# Reading an antibody interface with a YugN-like protein

The starting design is an antibody Fv that sits mainly against the strands of its target, a YugN-like family protein from Cohnella. All structures and binding outcomes here are computed predictions, and none comes from an experiment.

Target: MLLDNTGLNGMRSDLGHLDESGDKLGFVRWQWEYRRATYDLKLHDRTNGQDYFLRITTRAIEGKLENPDAILEVEAVYIGRATFPHGLDYESPIPQPILNAATQRTQDLKKLLS

Starting design: VH: QVQLQESGPGLVKPSETLSLTCTVSGFPVSQYNLHWVRQAPGKGLEWLGVIRPVGSTHYNTPFTSRLTISVDTSKNQFSLKLSSVTAADTAVYYCAREDYSFLVHWGQGTLVTVSS VL: EIVLTQSPDFQSVTPKEKVTITCRASQSVRKFRHWYQQKPDQSPKLLIKHGSTLVSGIPSRFSGSGSGTDFTLTINSLEAEDAATYYCQQDFSSPDTFGQGTKLEIK

Predicted complex (target, then binder):
Amino acid sequence: MLLDNTGLNGMRSDLGHLDESGDKLGFVRWQWEYRRATYDLKLHDRTNGQDYFLRITTRAIEGKLENPDAILEVEAVYIGRATFPHGLDYESPIPQPILNAATQRTQDLKKLLS
Amino acid sequence: QVQLQESGPGLVKPSETLSLTCTVSGFPVSQYNLHWVRQAPGKGLEWLGVIRPVGSTHYNTPFTSRLTISVDTSKNQFSLKLSSVTAADTAVYYCAREDYSFLVHWGQGTLVTVSS
Amino acid sequence: EIVLTQSPDFQSVTPKEKVTITCRASQSVRKFRHWYQQKPDQSPKLLIKHGSTLVSGIPSRFSGSGSGTDFTLTINSLEAEDAATYYCQQDFSSPDTFGQGTKLEIK
Repeated sequence: MLLDNTGLNGMRSDLGHLDESGDKLGFVRWQWEYRRATYDLKLHDRTNGQDYFLRITTRAIEGKLENPDAILEVEAVYIGRATFPHGLDYESPIPQPILNAATQRTQDLKKLLS
Repeated sequence: QVQLQESGPGLVKPSETLSLTCTVSGFPVSQYNLHWVRQAPGKGLEWLGVIRPVGSTHYNTPFTSRLTISVDTSKNQFSLKLSSVTAADTAVYYCAREDYSFLVHWGQGTLVTVSS
Repeated sequence: EIVLTQSPDFQSVTPKEKVTITCRASQSVRKFRHWYQQKPDQSPKLLIKHGSTLVSGIPSRFSGSGSGTDFTLTINSLEAEDAATYYCQQDFSSPDTFGQGTKLEIK
């Protein structure tokens, strides 16, 4: 599920600041490609026993992902059911408590990046 | 050599759809943030929107209901469609490529006049 | 949306003078602020990126300074070819926005 009203899309930060801000909120950065990174936050639904990821996708638009001064742009924000090992199921419905928690965390991150 | 060039009709009737194409060379459209910017006669620059390599778009707030930006990778082009135009949409329209985090490469611009 | 307000809107200047154009942002854009030059009937041209970094090929008489809320473009020893309209821009947060422009004319 795409979250397109978060205000995060198109925001820019250096890697160091984004890592620090994400870490305060429990995000873990993953790097699957040379110029792309995702910031994943796992959310657990106690009612159905399923895990969900709030995934913020980013691209290095200047510099390299080894350098804290690299500039990253947020490209998209997703919420989906976690699949092994790092996949998302975008088709399954998202429980409202999970969606509410994800929405709050995106707003908290937006404030920290500002 | 990086080049961008806008093309499309110079005259559009009110209430119709303005349609422009940016033909690019020297780079693949799939690898860069690509922007549309316009400038009404005697006025400043107005950012319209961007399309990113993953296909996601972001439009300036006044245009969210009327604007579509799309990419055709097979033709190495990207396009703008602006529906329900009025005389206020008369402007020079620029396509631009973002280079590393800023707009370095611009097309020459094309004037579109909205008139009966 | 982040609003950028330039000052002045217009200035008539003598060659070799120092010119300063200011831009105020409605909220901090941090380093994600840029300056463009536009001559009549031409596309905009990037001069300064990230507040103070001079783009390759731009004359050293151009410089940028300031903060994420109040920043300036300076032209030291103005030349006749610098007659143009200048725009500040931010890309910190979408939508990207431009200032209203500052037109410089040569006396």

Numbering runs sequentially along each chain. Target Arg12 forms salt bridges with heavy Glu98 and light Asp91, while target Glu73 pairs with heavy Arg52 and hydrogen-bonds to heavy Asn33. Light Phe32 and Phe92 lie along the strand carrying target Arg12, and light Arg30 makes a salt bridge with target Asp14.

## Leucine in place of heavy Ser101

What does a larger, greasy side chain do here? Predicted affinity falls. Serine rests against target Ile61 and makes a backbone hydrogen bond to target Arg12. With leucine, the antibody cannot be placed reliably, which suggests that space is limited.

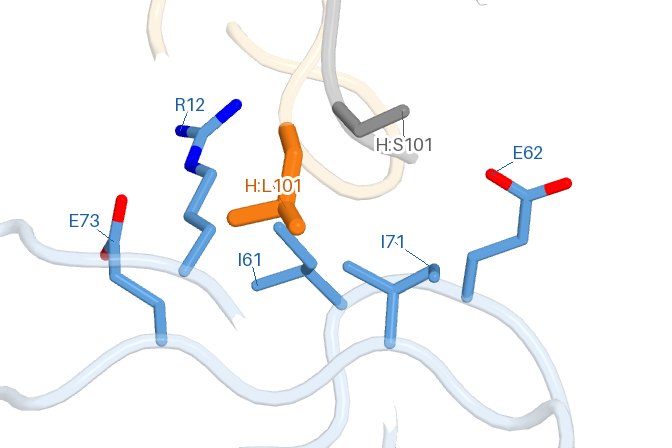
Leucine (orange) in place of heavy Ser101 (gray), overlaid on the working design's pose, with target Arg12, Ile61 and Glu62 in blue. The close-ups each come from a single predicted structure, whose polar contacts are dashed; the text counts only contacts that most of the models share.

## Serine in place of heavy Asn33

How does a shorter polar residue compare? The modelled interaction gets weaker. Asparagine hydrogen-bonds to target Arg59 and Glu73. The variant has no dependable binding geometry, perhaps because serine cannot span those partners.

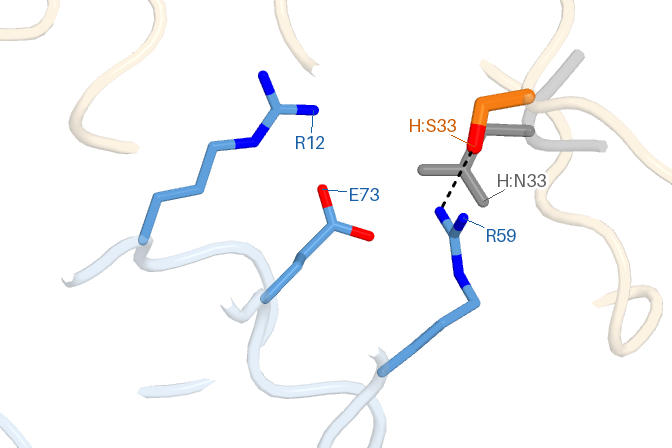
Serine in place of heavy Asn33, with target Arg12, Arg59 and Glu73.

## Serine in place of heavy Val54

What happens when this position turns polar? The variant is inferior by the score. Valine only grazes target Arg36 and Glu75, yet serine leaves the antibody's placement uncertain. Such light contacts do not explain the loss.

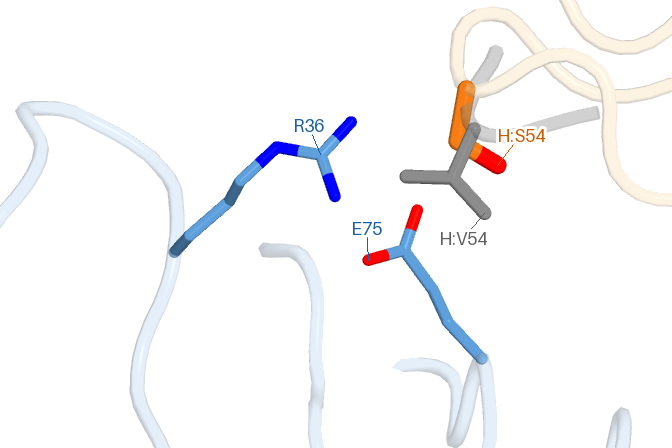
Serine in place of heavy Val54, with target Arg36 and Glu75.

## Aspartate in place of light Phe32

How does an acid fare near target Arg12? Predicted affinity falls. Phenylalanine covers target Arg12, Ser13 and Ile71, while aspartate yields no trustworthy complex. A charge probably cannot substitute for the ring's fitted surface.

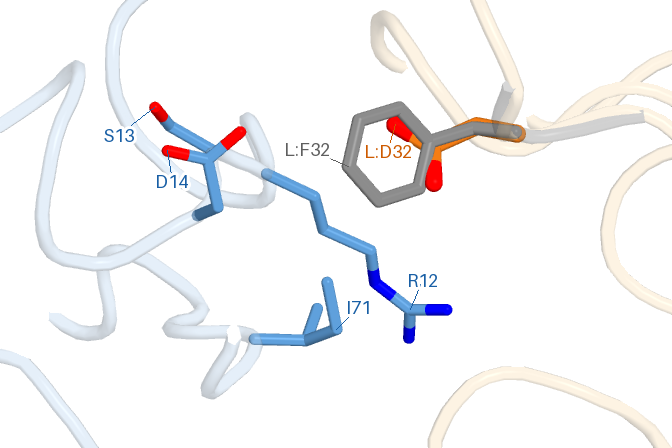
Aspartate in place of light Phe32, overlaid on the working design's pose, with target Arg12, Ser13, Asp14 and Ile71.

## Asparagine in place of light Phe92

What follows from trading this ring for an amide? The modelled interaction weakens. Phenylalanine leans on target Met11, Leu113 and Ser114, and its backbone hydrogen-bonds to that of target Arg12. The variant's orientation is unresolved, possibly because nonpolar packing steadies this backbone pairing.

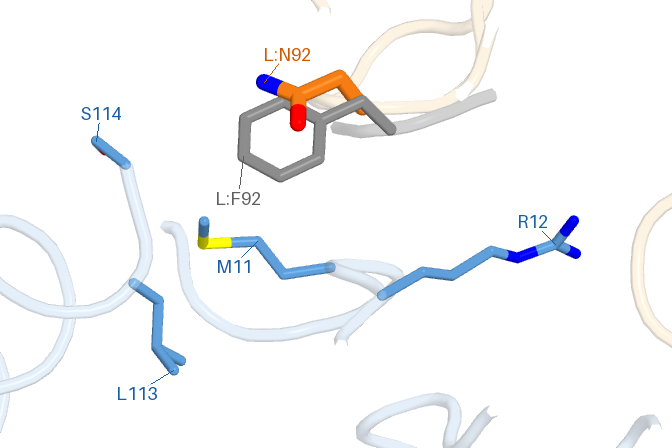
Asparagine in place of light Phe92, overlaid on the working design's pose, with target Met11, Arg12, Leu113 and Ser114.

## Histidine in place of heavy Arg52

Where does histidine rank against arginine? By the score, it is inferior. Arginine forms a salt bridge with target Glu73, whereas the variant has no clear placement. Shorter and mostly neutral, histidine is unlikely to reproduce that bridge.

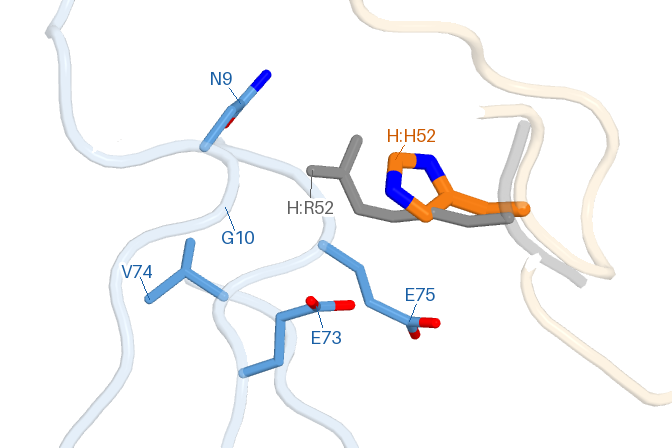
Histidine in place of heavy Arg52, overlaid on the working design's pose, with target Glu73 and Glu75.

## Arginine in place of heavy Ser101

What about a long, positive side chain near target Glu62? Predicted affinity falls. Serine's contacts with target Arg12 and Ile61 give way to an uncertain complex. Since leucine also loses, bulk seems the shared problem.

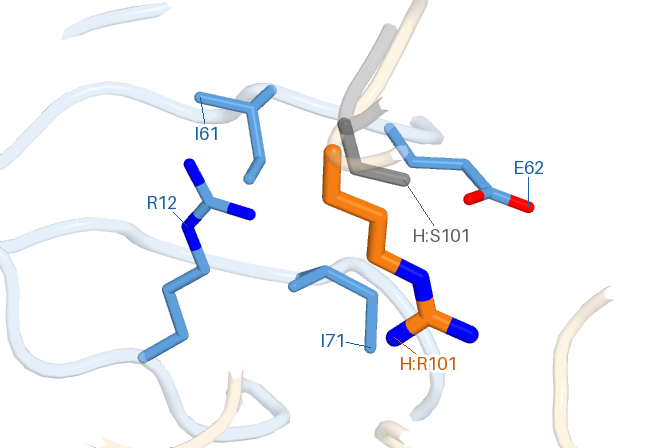
Arginine in place of heavy Ser101, with target Arg12, Ile61 and Glu62.

## Tryptophan in place of light Phe32

How does a bigger aromatic behave? The modelled interaction gets weaker, and no reliable arrangement emerges. Phenylalanine's fit against target Arg12, Ser13 and Ile71 apparently depends on size and shape as well as aromatic character.

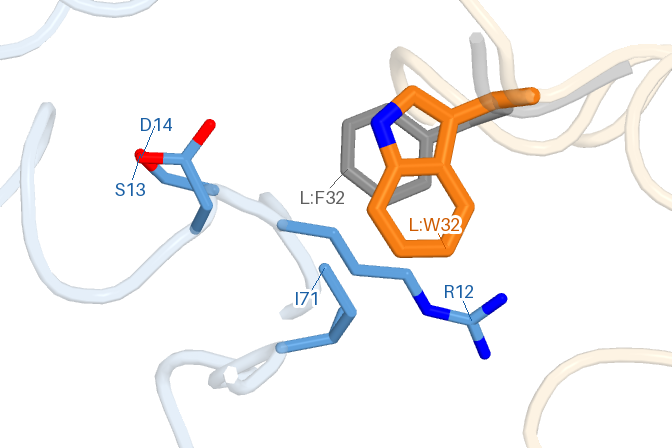
Tryptophan in place of light Phe32, with target Arg12, Ser13 and Ile71.

## Arginine in place of heavy Asn33

What does positive charge bring to this position? The variant is inferior by the score, and its placement is doubtful. Asparagine can both accept a hydrogen bond from target Arg59 and donate one to target Glu73. Taken with serine, arginine suggests that this dual role, at this length, matters.

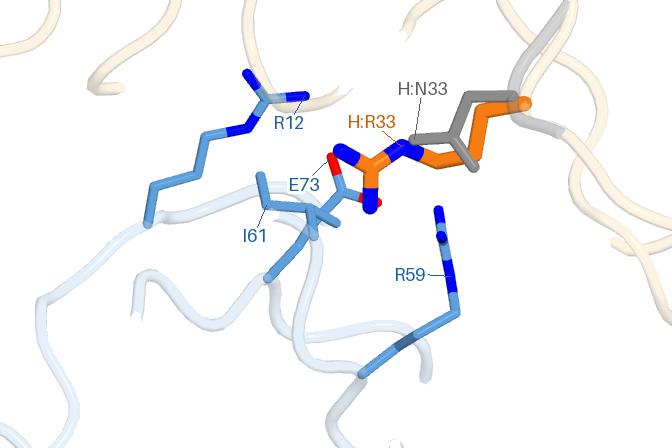
Arginine in place of heavy Asn33, overlaid on the working design's pose, with target Arg59 and Glu73.

## Lysine in place of heavy Tyr100

How does a flexible amine compare with this ring? Predicted affinity rises, and lysine joins the working design. Tyrosine lies against target Glu62, while lysine only brushes target Ile61 and Glu62. Attraction to the acid may help, although no salt bridge appears.

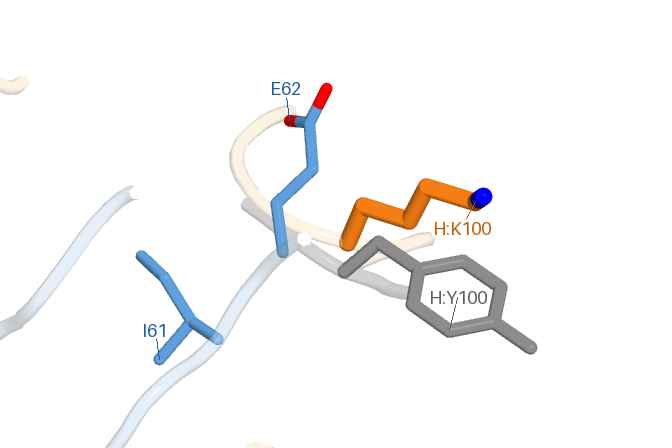
Lysine in place of heavy Tyr100, with target Ile61 and Glu62.

## Glutamate in place of heavy Gln31

What changes when this amide becomes an acid? The modelled interaction gets stronger, so the replacement is kept alongside heavy Lys100. Neither residue touches the target consistently, and the contacts leave the gain unexplained.

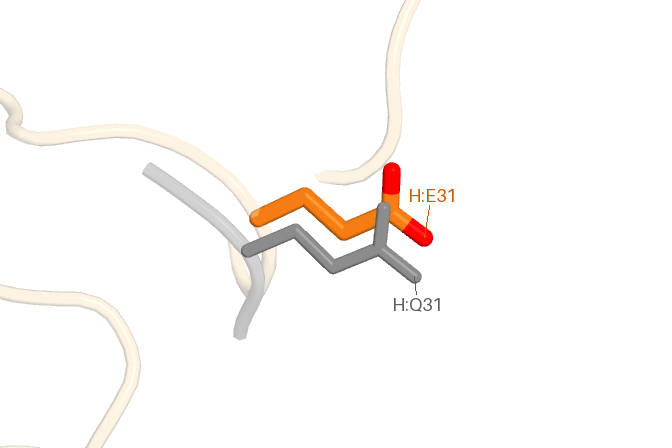
Glutamate in place of heavy Gln31, with no target residue near enough to draw.

## Asparagine in place of heavy His58

What does a compact amide do here? The variant is far superior by the score and becomes the working design. Histidine skims target Asn9, whereas asparagine settles against it, and heavy Ser56 gains a hydrogen bond to the backbone of target Glu75. The smaller residue may let the loop sit closer.

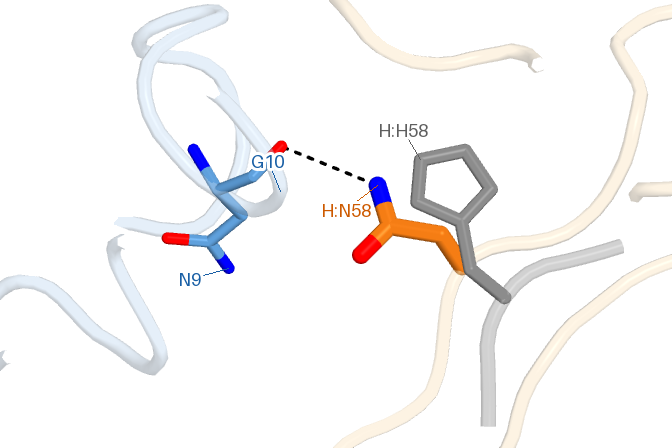
Asparagine in place of heavy His58, with target Asn9 and Gly10.

## Leucine in place of light Ser94

How does added nonpolar surface play out? Predicted affinity falls, so serine stays. Serine scarcely reaches target Asn9. Leucine presses on target Gly10, but heavy Asn58 loses its packing against target Asn9, and heavy Ser56 its bond to target Glu75. The new contact seems to cost more than it brings.

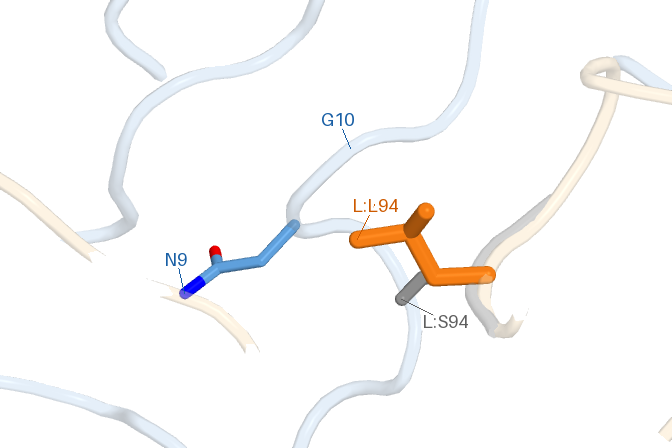
Leucine in place of light Ser94, with target Asn9 and Gly10.

## Valine in place of light Phe32

What if this residue shrinks but remains hydrophobic? The modelled interaction gets far weaker. Valine still meets target Arg12 but gives up target Ser13 and Ile71. Together with aspartate and tryptophan, it implies a site closely matched to phenylalanine.

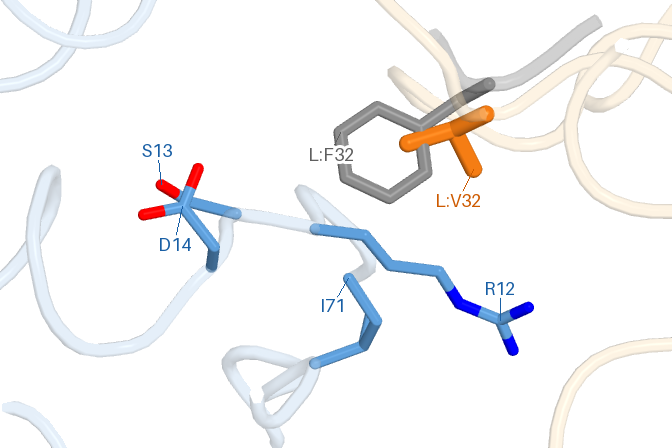
Valine in place of light Phe32, with target Arg12, Ser13 and Ile71.

## Methionine in place of light His50

How does a pliable, nonpolar chain fare? Predicted affinity is essentially unchanged, and histidine stays. Histidine lightly touches target Glu62 and Ile71, while methionine nestles against Ile71. Light Lys31 gains a salt bridge with target Asp14, but heavy Ser101 loses its hydrogen bond to target Glu62. These changes may cancel.

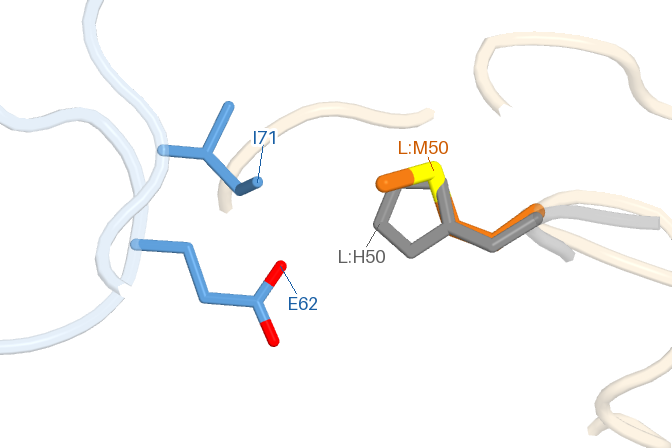
Methionine in place of light His50, with target Glu62 and Ile71.

## Arginine in place of heavy Glu98

What comes of reversing this charge? The variant is inferior by the score and is set aside. Glutamate bridges to target Arg12 despite lying near the like charge of target Glu73. Arginine instead puts positive charge beside Arg12, and heavy Ser101 loses its hold on target Arg12 and Ile61. The salt bridge probably outweighs the repulsion between acids.

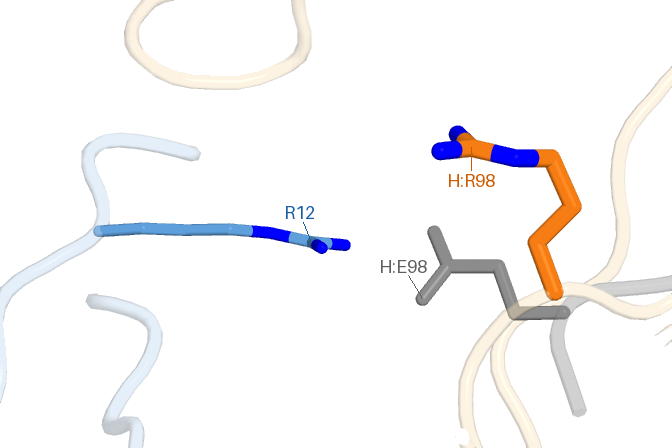
Arginine in place of heavy Glu98, with target Arg12.

## What this target wants from a binder

The best design carries lysine in place of Tyr100, glutamate in place of Gln31 and asparagine in place of His58, all in the heavy chain. Its modelled interaction is far stronger than the starting design's, and its interface is predicted with confidence.

Its sequence: VH: QVQLQESGPGLVKPSETLSLTCTVSGFPVSEYNLHWVRQAPGKGLEWLGVIRPVGSTNYNTPFTSRLTISVDTSKNQFSLKLSSVTAADTAVYYCAREDKSFLVHWGQGTLVTVSS VL: EIVLTQSPDFQSVTPKEKVTITCRASQSVRKFRHWYQQKPDQSPKLLIKHGSTLVSGIPSRFSGSGSGTDFTLTINSLEAEDAATYYCQQDFSSPDTFGQGTKLEIK

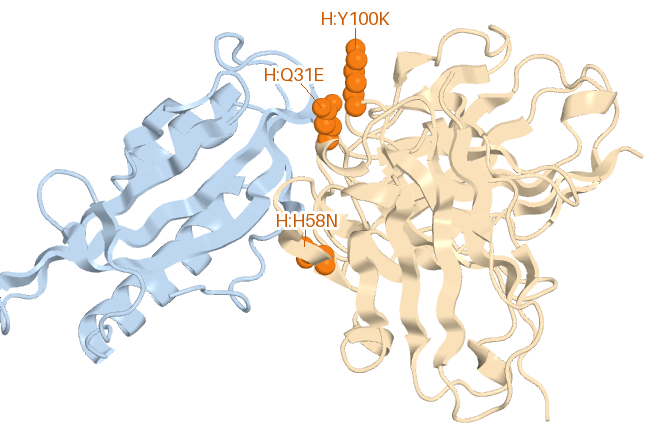
The whole complex, with the target pale blue, the binder pale orange and the replaced side chains as orange spheres.

The predictions favor surrounding target Arg12 with acids at heavy 98 and light 91, phenylalanines at light 32 and 92, and a small serine at heavy 101. Around target Glu73, they favor arginine at heavy 52 and asparagine at heavy 33, which also reaches target Arg59.

Toward the edges, they prefer asparagine at heavy 58 against target Asn9, valine at heavy 54 against target Glu75, and lysine at heavy 100, which rests on target Glu62 in the best design. Glutamate at heavy 31 is favored without any steady contact.

They disfavor bulk at heavy 101 or light 94, positive charge at heavy 33 or 98, and exchanging either interface phenylalanine for the alternatives tried.